The target was an MBL fold metallo-hydrolase from an unclassified Bradyrhizobium.

Target sequence: MRPIFNPSLVNGRCGDPTVYVETLFEKHSLLFDVGEIASLSARKIQRVDQIFVSHAHIDHFVGFDHLLRLLVGHEKTVQLYGPAGFAERVFHKLQAYRWNLVENYPCDLVFAVSELETQNSMSTTRFRLRRAFAAEPLVSRQTLAGVLSDEPCQPRSSNTARPALLLRCARRRM

Starting minibinder: HRPLSPPDLRALLDLAKPLQEVIEKHDKEYRREARRNGGGGSAEIDRRVEREMKEDLVEMLDDVMRRLN

The predicted pose of the binder on its target:
């Protein structure tokens, strides 16, 4: 069987490492990292319902504002996934703009942002347009020992991240 | 459609490194082929390298997504 997924490099081999993945029936699309996405059509962006951000560095997340602008006005939930501390970074991006009179918008845009707290637990925070993207923590699915917290756990201390800019420079054609 | 478990989310977030390694591998192949071609690339080399890179990415995504479904 041919693969059910059709990936494309949004920025080619030498640009931001952003992978757009279409499903077989094109009803759902995935995005791995949100770098520059201006080359994706509005239709392709509007089909994105799951986003995986590996690191919250600028070239892995700079395209979020473009995506946000295209999705406002749609009744849609987008699931974002990222490392520990990711929900706070999404909150700061959303709060960089003023959201006046949004409680009356006919369509509510929702970001459900999940972060990996430990290898066995994650937490989800919801941000919705009609509440001006105020944080709405959800109950974490954890072991019984950790079920009592709605707040994200401490970030992982691993220092293995590589700057995407350095990786991008190493990949440029010369 | 089931919710992601923490191990499933870990596997998906960990794809960033293998994806980068695939891109680096094919960039290296492009540079090697360009050196053989007198230091210049060509549309033919570029198209072949990009096709091979997409095939590797599809295989990687298929493997991970089968485990999640």
């Amino acid at each position: 069987m041919r693969p059910i997924f059709n990936p494309s490099l949004v920025n080619g081999r030498c640009g931001d490492p952003t992978v757009y993945v279409e499903t077989l029936f094109e009803k759902h699309s995935l995005l791995f990292d949100v770098g520059e996405i201006a080359s994706l059509s509005a239709r392709k962006i509007q089909r994105v319902d799951q986003i995986f951000v590996s690191h919250a560095h600028i070239d892995h997340f700079v395209g979020f504002d473009h995506l946000l602008r295209l999705l406002v006005g749609h009744e849609k939930t987008v699931q974002l996934y990222g490392p520990a501390g990711f929900a706070e970074r999404v909150f700061h991006k959303l709060q960089a703009y003023r959201w006046n009179l949004v409680e009356n918008y006919p369509c509510d845009l929702v970001f459900a942002v999940s972060e990996l707290e430990t290898q066995n637990s994650m937490s989800t925070t919801r941000f919705r347009l009609r509440r001006a993207f105020a944080a709405e923590p959800l109950v974490s699915r954890q072991t019984l020992a950790g079920v009592l917290s709605d707040e994200p756990c401490q970030p992982r201390s691993s220092n293995t991240a590589r700057p995407a800019l350095l990786l991008r420079c190493a990949r440029r054609r010369m | 459609h089931r919710p992601l478990s923490p191990p499933d989310l870990r596997a998906l977030l960990d794809l960033a490194k293998p994806l980068q390694e695939v891109i680096e591998k094919h960039d290296k192949e492009y540079r090697r082929e360009a050196r053989r071609n007198g230091g210049g690339g060509s549309a033919e080399i570029d198209r072949r390298v990009e096709r091979e890179m997409k095939e590797d990415l599809v295989e990687m995504l298929d493997d991970v997504m089968r485990r999640l479904n």

Every structure here was predicted, and every outcome came from scoring a modelled interface rather than from measurement.

The first candidate carried Arg10→Gln, in the binder's first helix, and scored level with the starting design, which remained the reference. Both side chains rested against target Leu116, so that contact apparently needed no positive charge, although the binder shifted its pose.

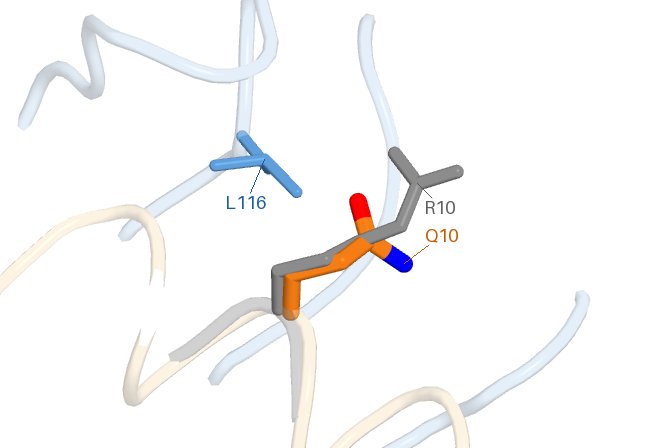
Arg10→Gln beside target Leu116, with the old binder laid onto the new pose; the old side chain is gray, the new one orange and the target's residues blue. These views use one predicted model apiece and draw its polar contacts as dashes; the discussion ignores those that don't recur across predictions.

Arg31→Gln and Lys54→Met came together, and the pair was inferior by the score. Binder Arg31 had no steady partner, while Lys54, on the second helix, hydrogen-bonded to target Asn6. Methionine's side chain could not replace that bond, but with two edits and no reliable pose, the cause stayed open.

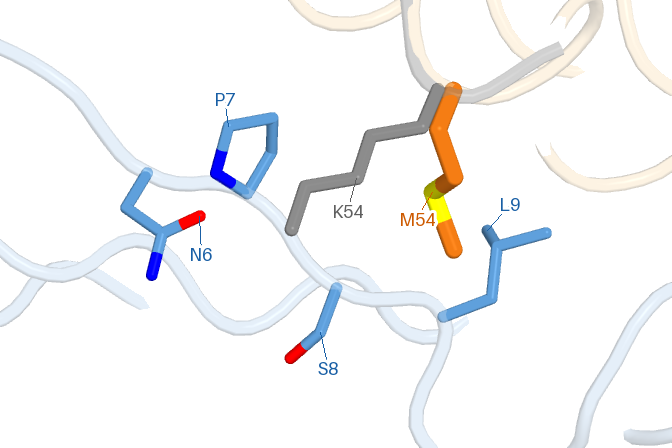
Lys54→Met near target Asn6, Pro7, Ser8 and Leu9, with the candidate laid onto the earlier pose.

Leu4→Ile, in the binder's opening loop, left the score essentially unchanged. Leucine lay against target Tyr81, and isoleucine reached target Phe52 as well. The pose moved, making some contacts elsewhere and breaking another, for no net benefit.

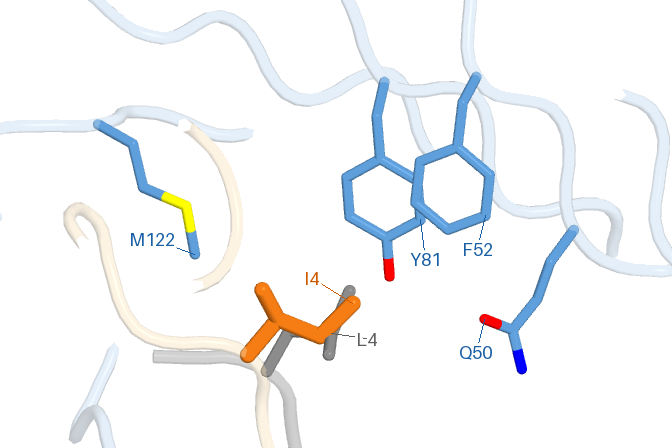
Leu4→Ile among target Gln50, Phe52, Tyr81 and Met122.

With Leu13→Asp, in the first helix, the candidate was inferior by the score. The leucine had nestled against target Gly82 and Leu116, whereas the edited binder could not be placed with confidence. A carboxylate is costly to strip of water, which probably made it a poor match for this nonpolar spot.

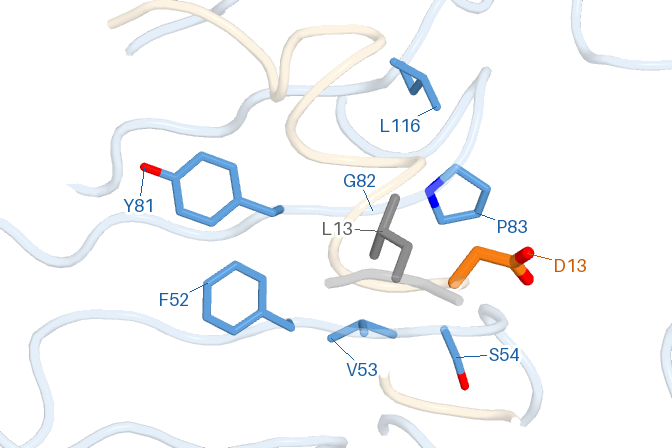
Leu13→Asp near target Phe52, Tyr81, Gly82 and Leu116, with the candidate laid onto the earlier pose.

Further along that helix, Ile23→Val roughly tied with the reference. Isoleucine had touched target Leu9 and Arg13. The new pose was too uncertain to show whether the shorter valine did the same.

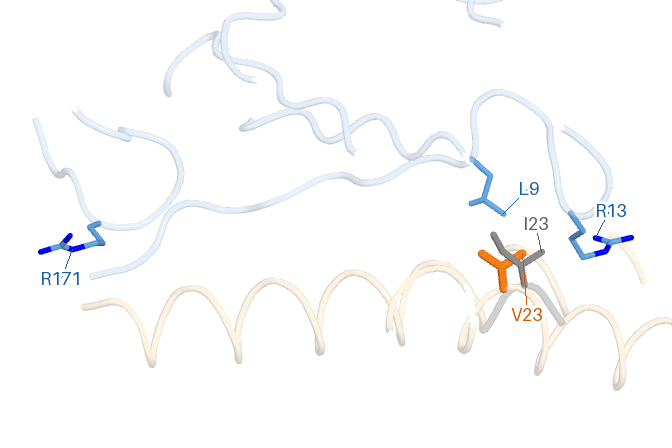
Ile23→Val beside target Leu9, Arg13 and Arg171.

Met65→His, late in the second helix, was superior by the score and became the reference. Histidine kept methionine's contact with target Phe5, perhaps with the advantage of setting one ring against another. The gain may also have arisen elsewhere: binder Leu61 reached target Phe5, binder Gln20 met target Pro17, and binder Asp27 formed a salt bridge with target Arg13. In exchange, binder Leu12 and Val49 let go of target Phe32 and Arg13, respectively.

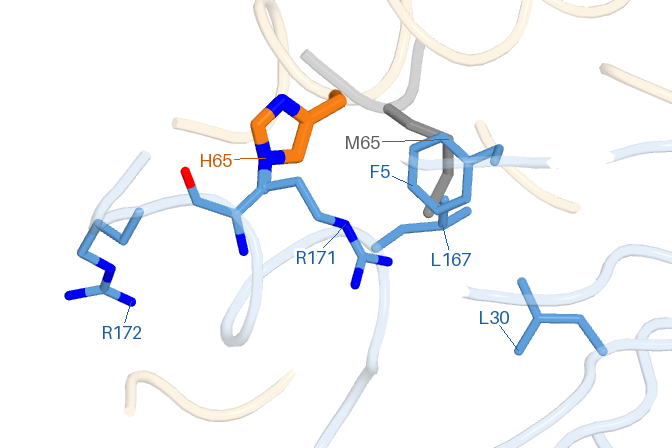
Met65→His with target Phe5, Leu30 and Leu167.

On this background, Leu61→Ile proved inferior by the score. From the second helix, leucine had spanned target Phe5, Pro7, Val21 and Phe32; isoleucine held only Phe5 and Pro7. The two are equal in size, so branching closer to the backbone probably spoiled the fit. Binder Leu4 also lost target Tyr81, and binder Met53 lost target Arg13.

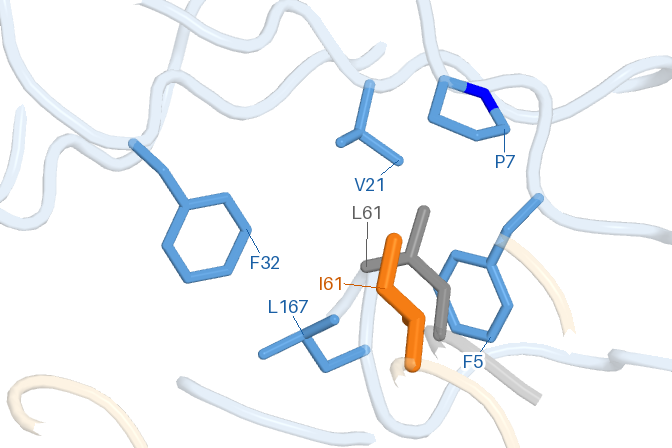
Leu61→Ile among target Phe5, Pro7, Val21 and Phe32.

The score hardly distinguished Lys54→Arg from the reference. Despite a shift in pose, arginine preserved both the hydrogen bond to target Asn6 and the contact with target Pro7. Either long, positively charged donor seemed to serve, and lysine stayed.

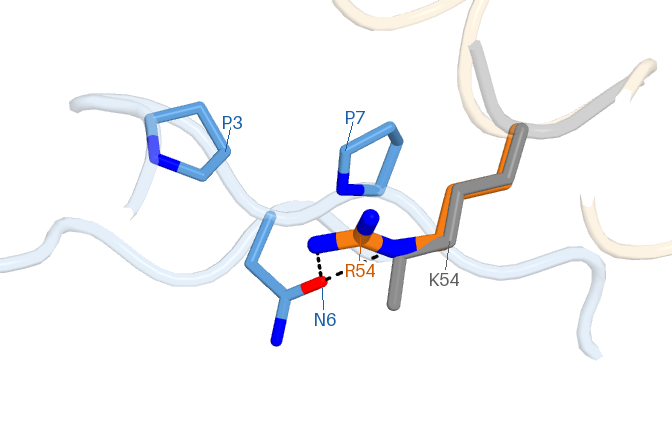
Lys54→Arg beside target Pro3, Asn6 and Pro7.

The candidate combining Leu4→Val and Leu61→Lys was far inferior by the score, and it yielded no trustworthy pose. Binder Leu4 had leaned on target Tyr81, and binder Leu61 had sat in the hydrophobic cluster around target Val21 and Phe32. Putting a charge into that cluster was the likelier problem, although neither edit was tested alone.

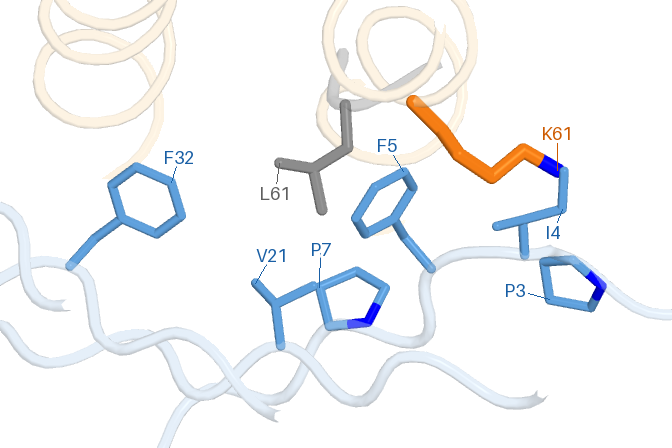
Leu61→Lys with target Phe5, Pro7, Val21 and Phe32.

Next came Pro6→Ser with Arg31→Met, a combination inferior by the score. Near the start of the first helix, proline had covered target Asn120, Ser121 and Thr143. Serine hydrogen-bonded to the backbone of Asn120 but gave up the other partners, while binder position 31 made no lasting contact before or after. The new bond may not have repaid the lost packing, though an effect of the methionine could not be excluded.

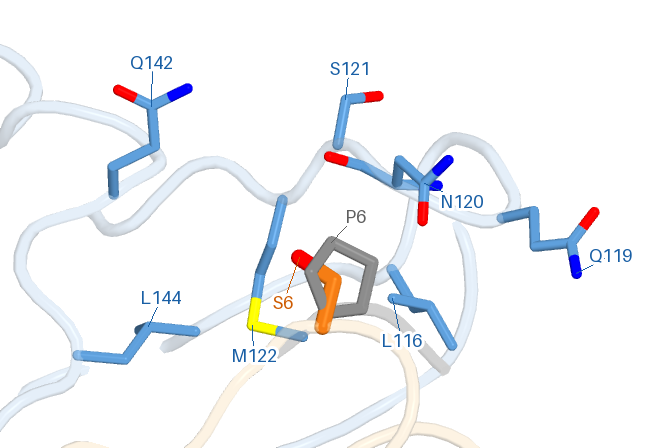
Pro6→Ser near target Asn120, Ser121, Met122 and Gln142.

Ala16→Ser, in the first helix, scored on a par with the reference. Alanine had only grazed target Asp33 and Ser54, and serine hydrogen-bonded to both. Those bonds may simply have replaced ones to water, and the edit was not kept.

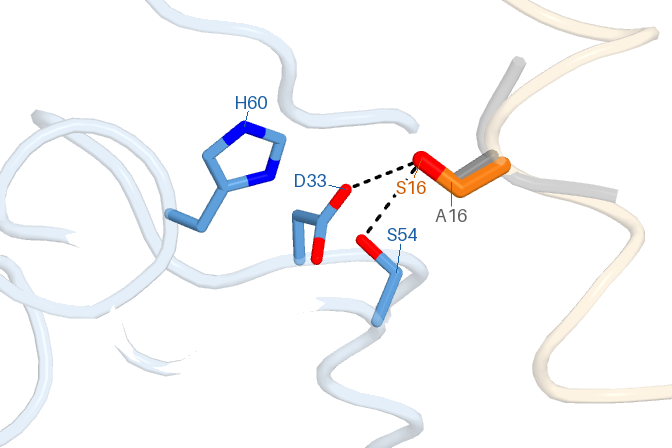
Ala16→Ser beside target Asp33, Ser54 and His60.

Ile23→Trp made no appreciable difference to the score. Tryptophan retained target Leu9 and Arg13, reached Pro17 and hydrogen-bonded to the Arg13 backbone. However, binder Gln20 lost its packing against target Pro17, as did binder Asp27 against target Arg13. The large ring seemed mostly to take over its neighbours' work.

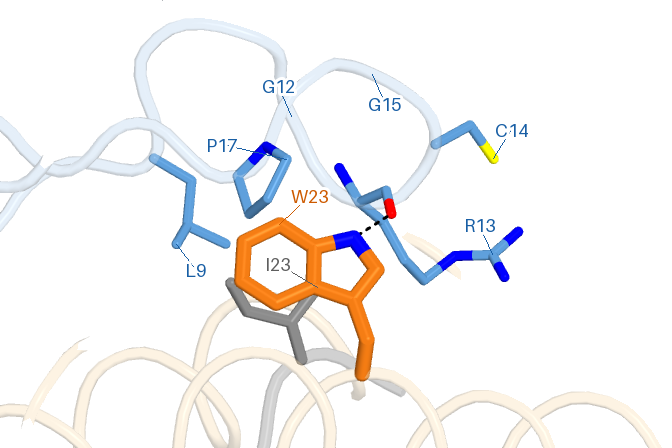
Ile23→Trp among target Leu9, Arg13 and Pro17.

Pairing Leu61→Tyr with Leu68→Ala gave a candidate far inferior by the score, whose placement on the target was uncertain. Tyrosine's bulk and hydroxyl may have been unwelcome in the nonpolar cluster that held binder Leu61. Binder Leu68 had bonded to target Arg168 through its backbone, which alanine could in principle also do, but the edits were not separated.

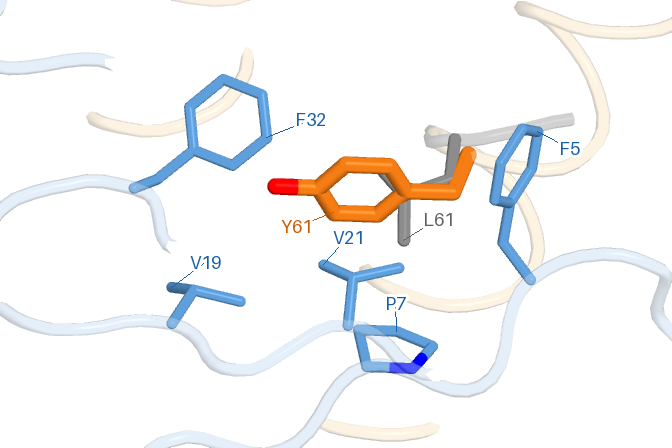
Leu61→Tyr with target Phe5, Pro7, Val19, Val21 and Phe32.

Leu9→Gln, in the binder's first helix, was inferior by the score. Leucine had contacted target Tyr81, Leu116 and Met122, and glutamine kept only Tyr81. The binder shifted, gaining contacts through its Arg10 and Leu13 but losing others through its Leu4 and Pro6. A polar amide appeared ill suited to this largely hydrophobic strand surface.

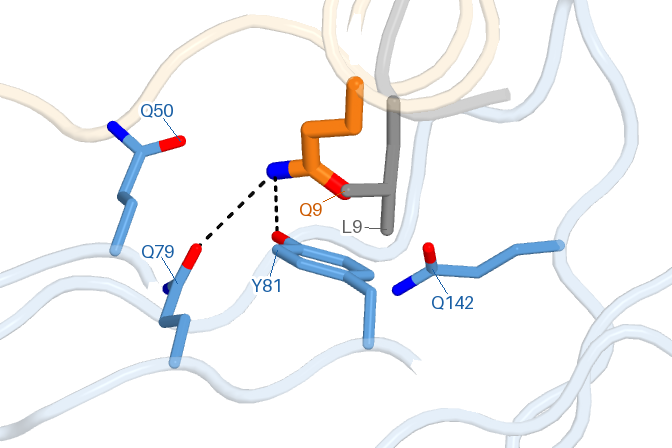
Leu9→Gln near target Gln50, Gln79, Tyr81 and Gln142, with the old binder laid onto the new pose.

Together, Arg10→Ile and Leu68→Gln were inferior to the reference by the score. The original residues had met target Leu116 and Arg168, respectively. No dependable pose emerged, so the contacts could not explain the decline.

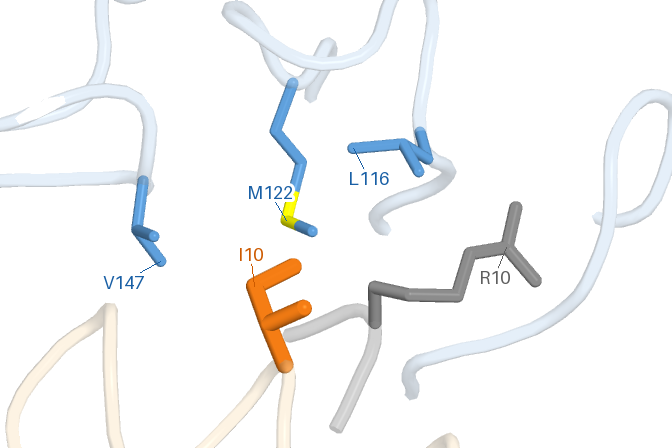
Arg10→Ile beside target Leu116, Met122 and Val147.

Pro6→Leu and Leu12→Trp, both in the first helix, gave a candidate far superior by the score, and it became the reference. Leucine retained proline's partners, added target Met122 and Gln142, and made a backbone hydrogen bond to Gln142. At binder position 12, leucine had touched target Phe52 and Leu165, whereas tryptophan lay against target Phe5, Phe32 and Phe52. Binder Leu9 and Leu13 also reached Phe52. Broader nonpolar coverage, including an indole among aromatic rings, plausibly explained the gain, but the credit belonged to the pair.

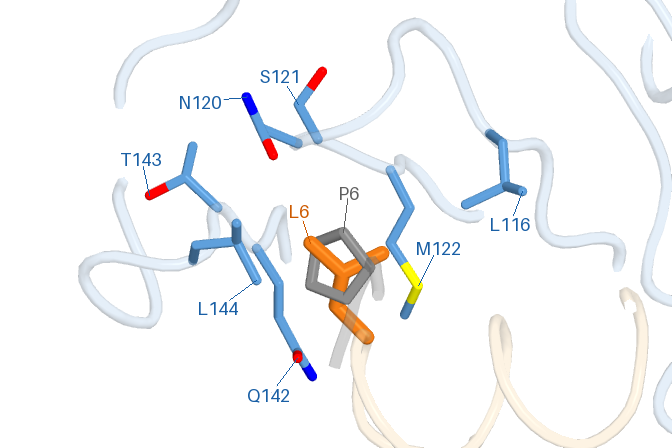
Pro6→Leu among target Asn120, Ser121, Met122, Gln142 and Thr143.

The charge reversal Glu50→Lys, in the second helix, was inferior by the score. Glutamate had formed a salt bridge with target Arg13. Lysine scarcely brushed that arginine, and binder Met53 lost it too, consistent with repulsion replacing attraction.

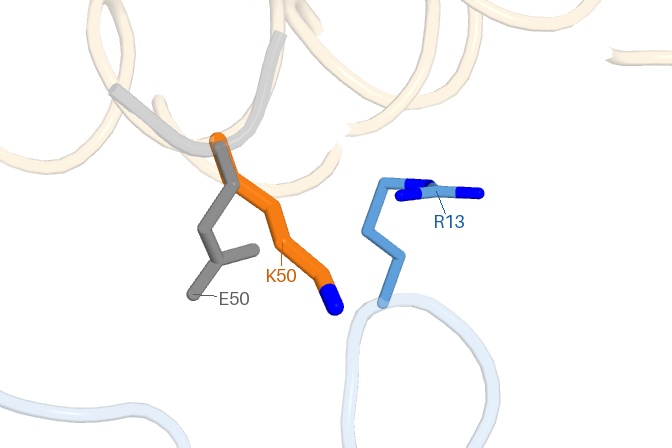
Glu50→Lys beside target Arg13.

With Leu9→Ala, the candidate was far superior by the score and took over as the reference. Alanine still touched target Tyr81 and Leu116 but gave up Phe52 and Met122, while binder Arg10 gained a hydrogen bond to the backbone of target Thr118. A small nonpolar residue may have let the helix settle beside its new Leu6 and Trp12. Glutamine, tried before those edits, had been neither small nor nonpolar.

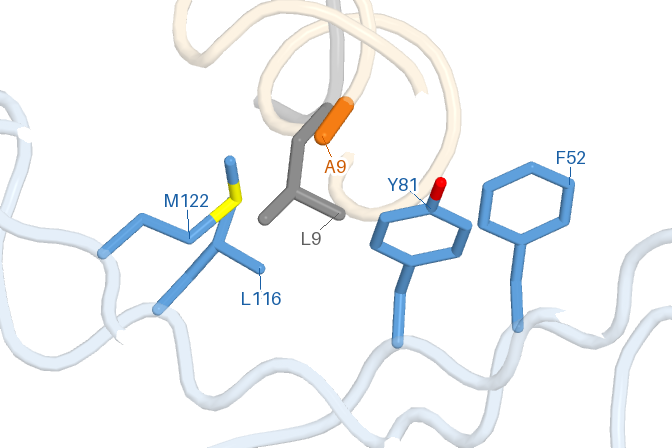
Leu9→Ala with target Phe52, Tyr81, Leu116 and Met122.

The best design overall thus carried Pro6→Leu, Leu9→Ala, Leu12→Trp and Met65→His. It was far superior to the start by the score, and its interface was predicted with confidence.

Final minibinder: HRPLSLPDARAWLDLAKPLQEVIEKHDKEYRREARRNGGGGSAEIDRRVEREMKEDLVEMLDDVHRRLN

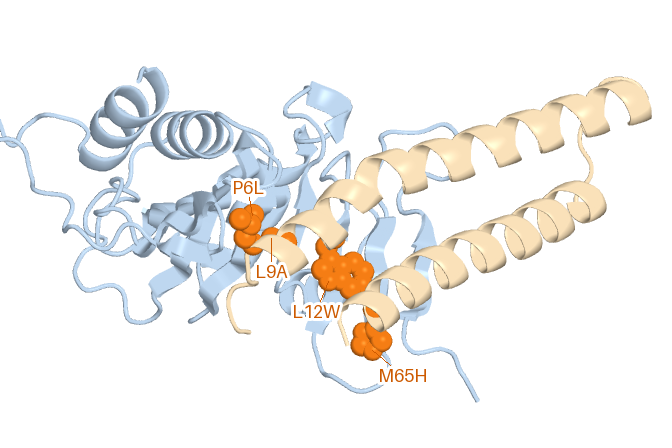
The whole final complex, with the target pale blue, the binder pale orange and the side chains that differ from the start as orange spheres.

What the predictions favored was a well-fitted nonpolar face over the target's strands. On the binder's first helix, that meant Leu6 near target Met122 and Gln142 together with Trp12 among the target's phenylalanines, a small alanine between them at position 9, and a hydrophobic Leu13. On the second helix, it meant leucine at 61, reaching target Val21 and Phe32, and histidine at 65 against target Phe5. The favored polar contacts came from binder Asp27, Asp46 and Glu50 around target Arg13, although only Glu50 was tested, and from lysine or arginine at binder position 54 for target Asn6.

The predictions argued against aspartate at binder position 13, glutamine at 9, a positive charge at 50, and every candidate that replaced Leu61. Extra contacts at binder positions 4, 16 and 23 brought no clear gain in predicted binding, suggesting that the fit of each side chain mattered more than how much of the target it touched.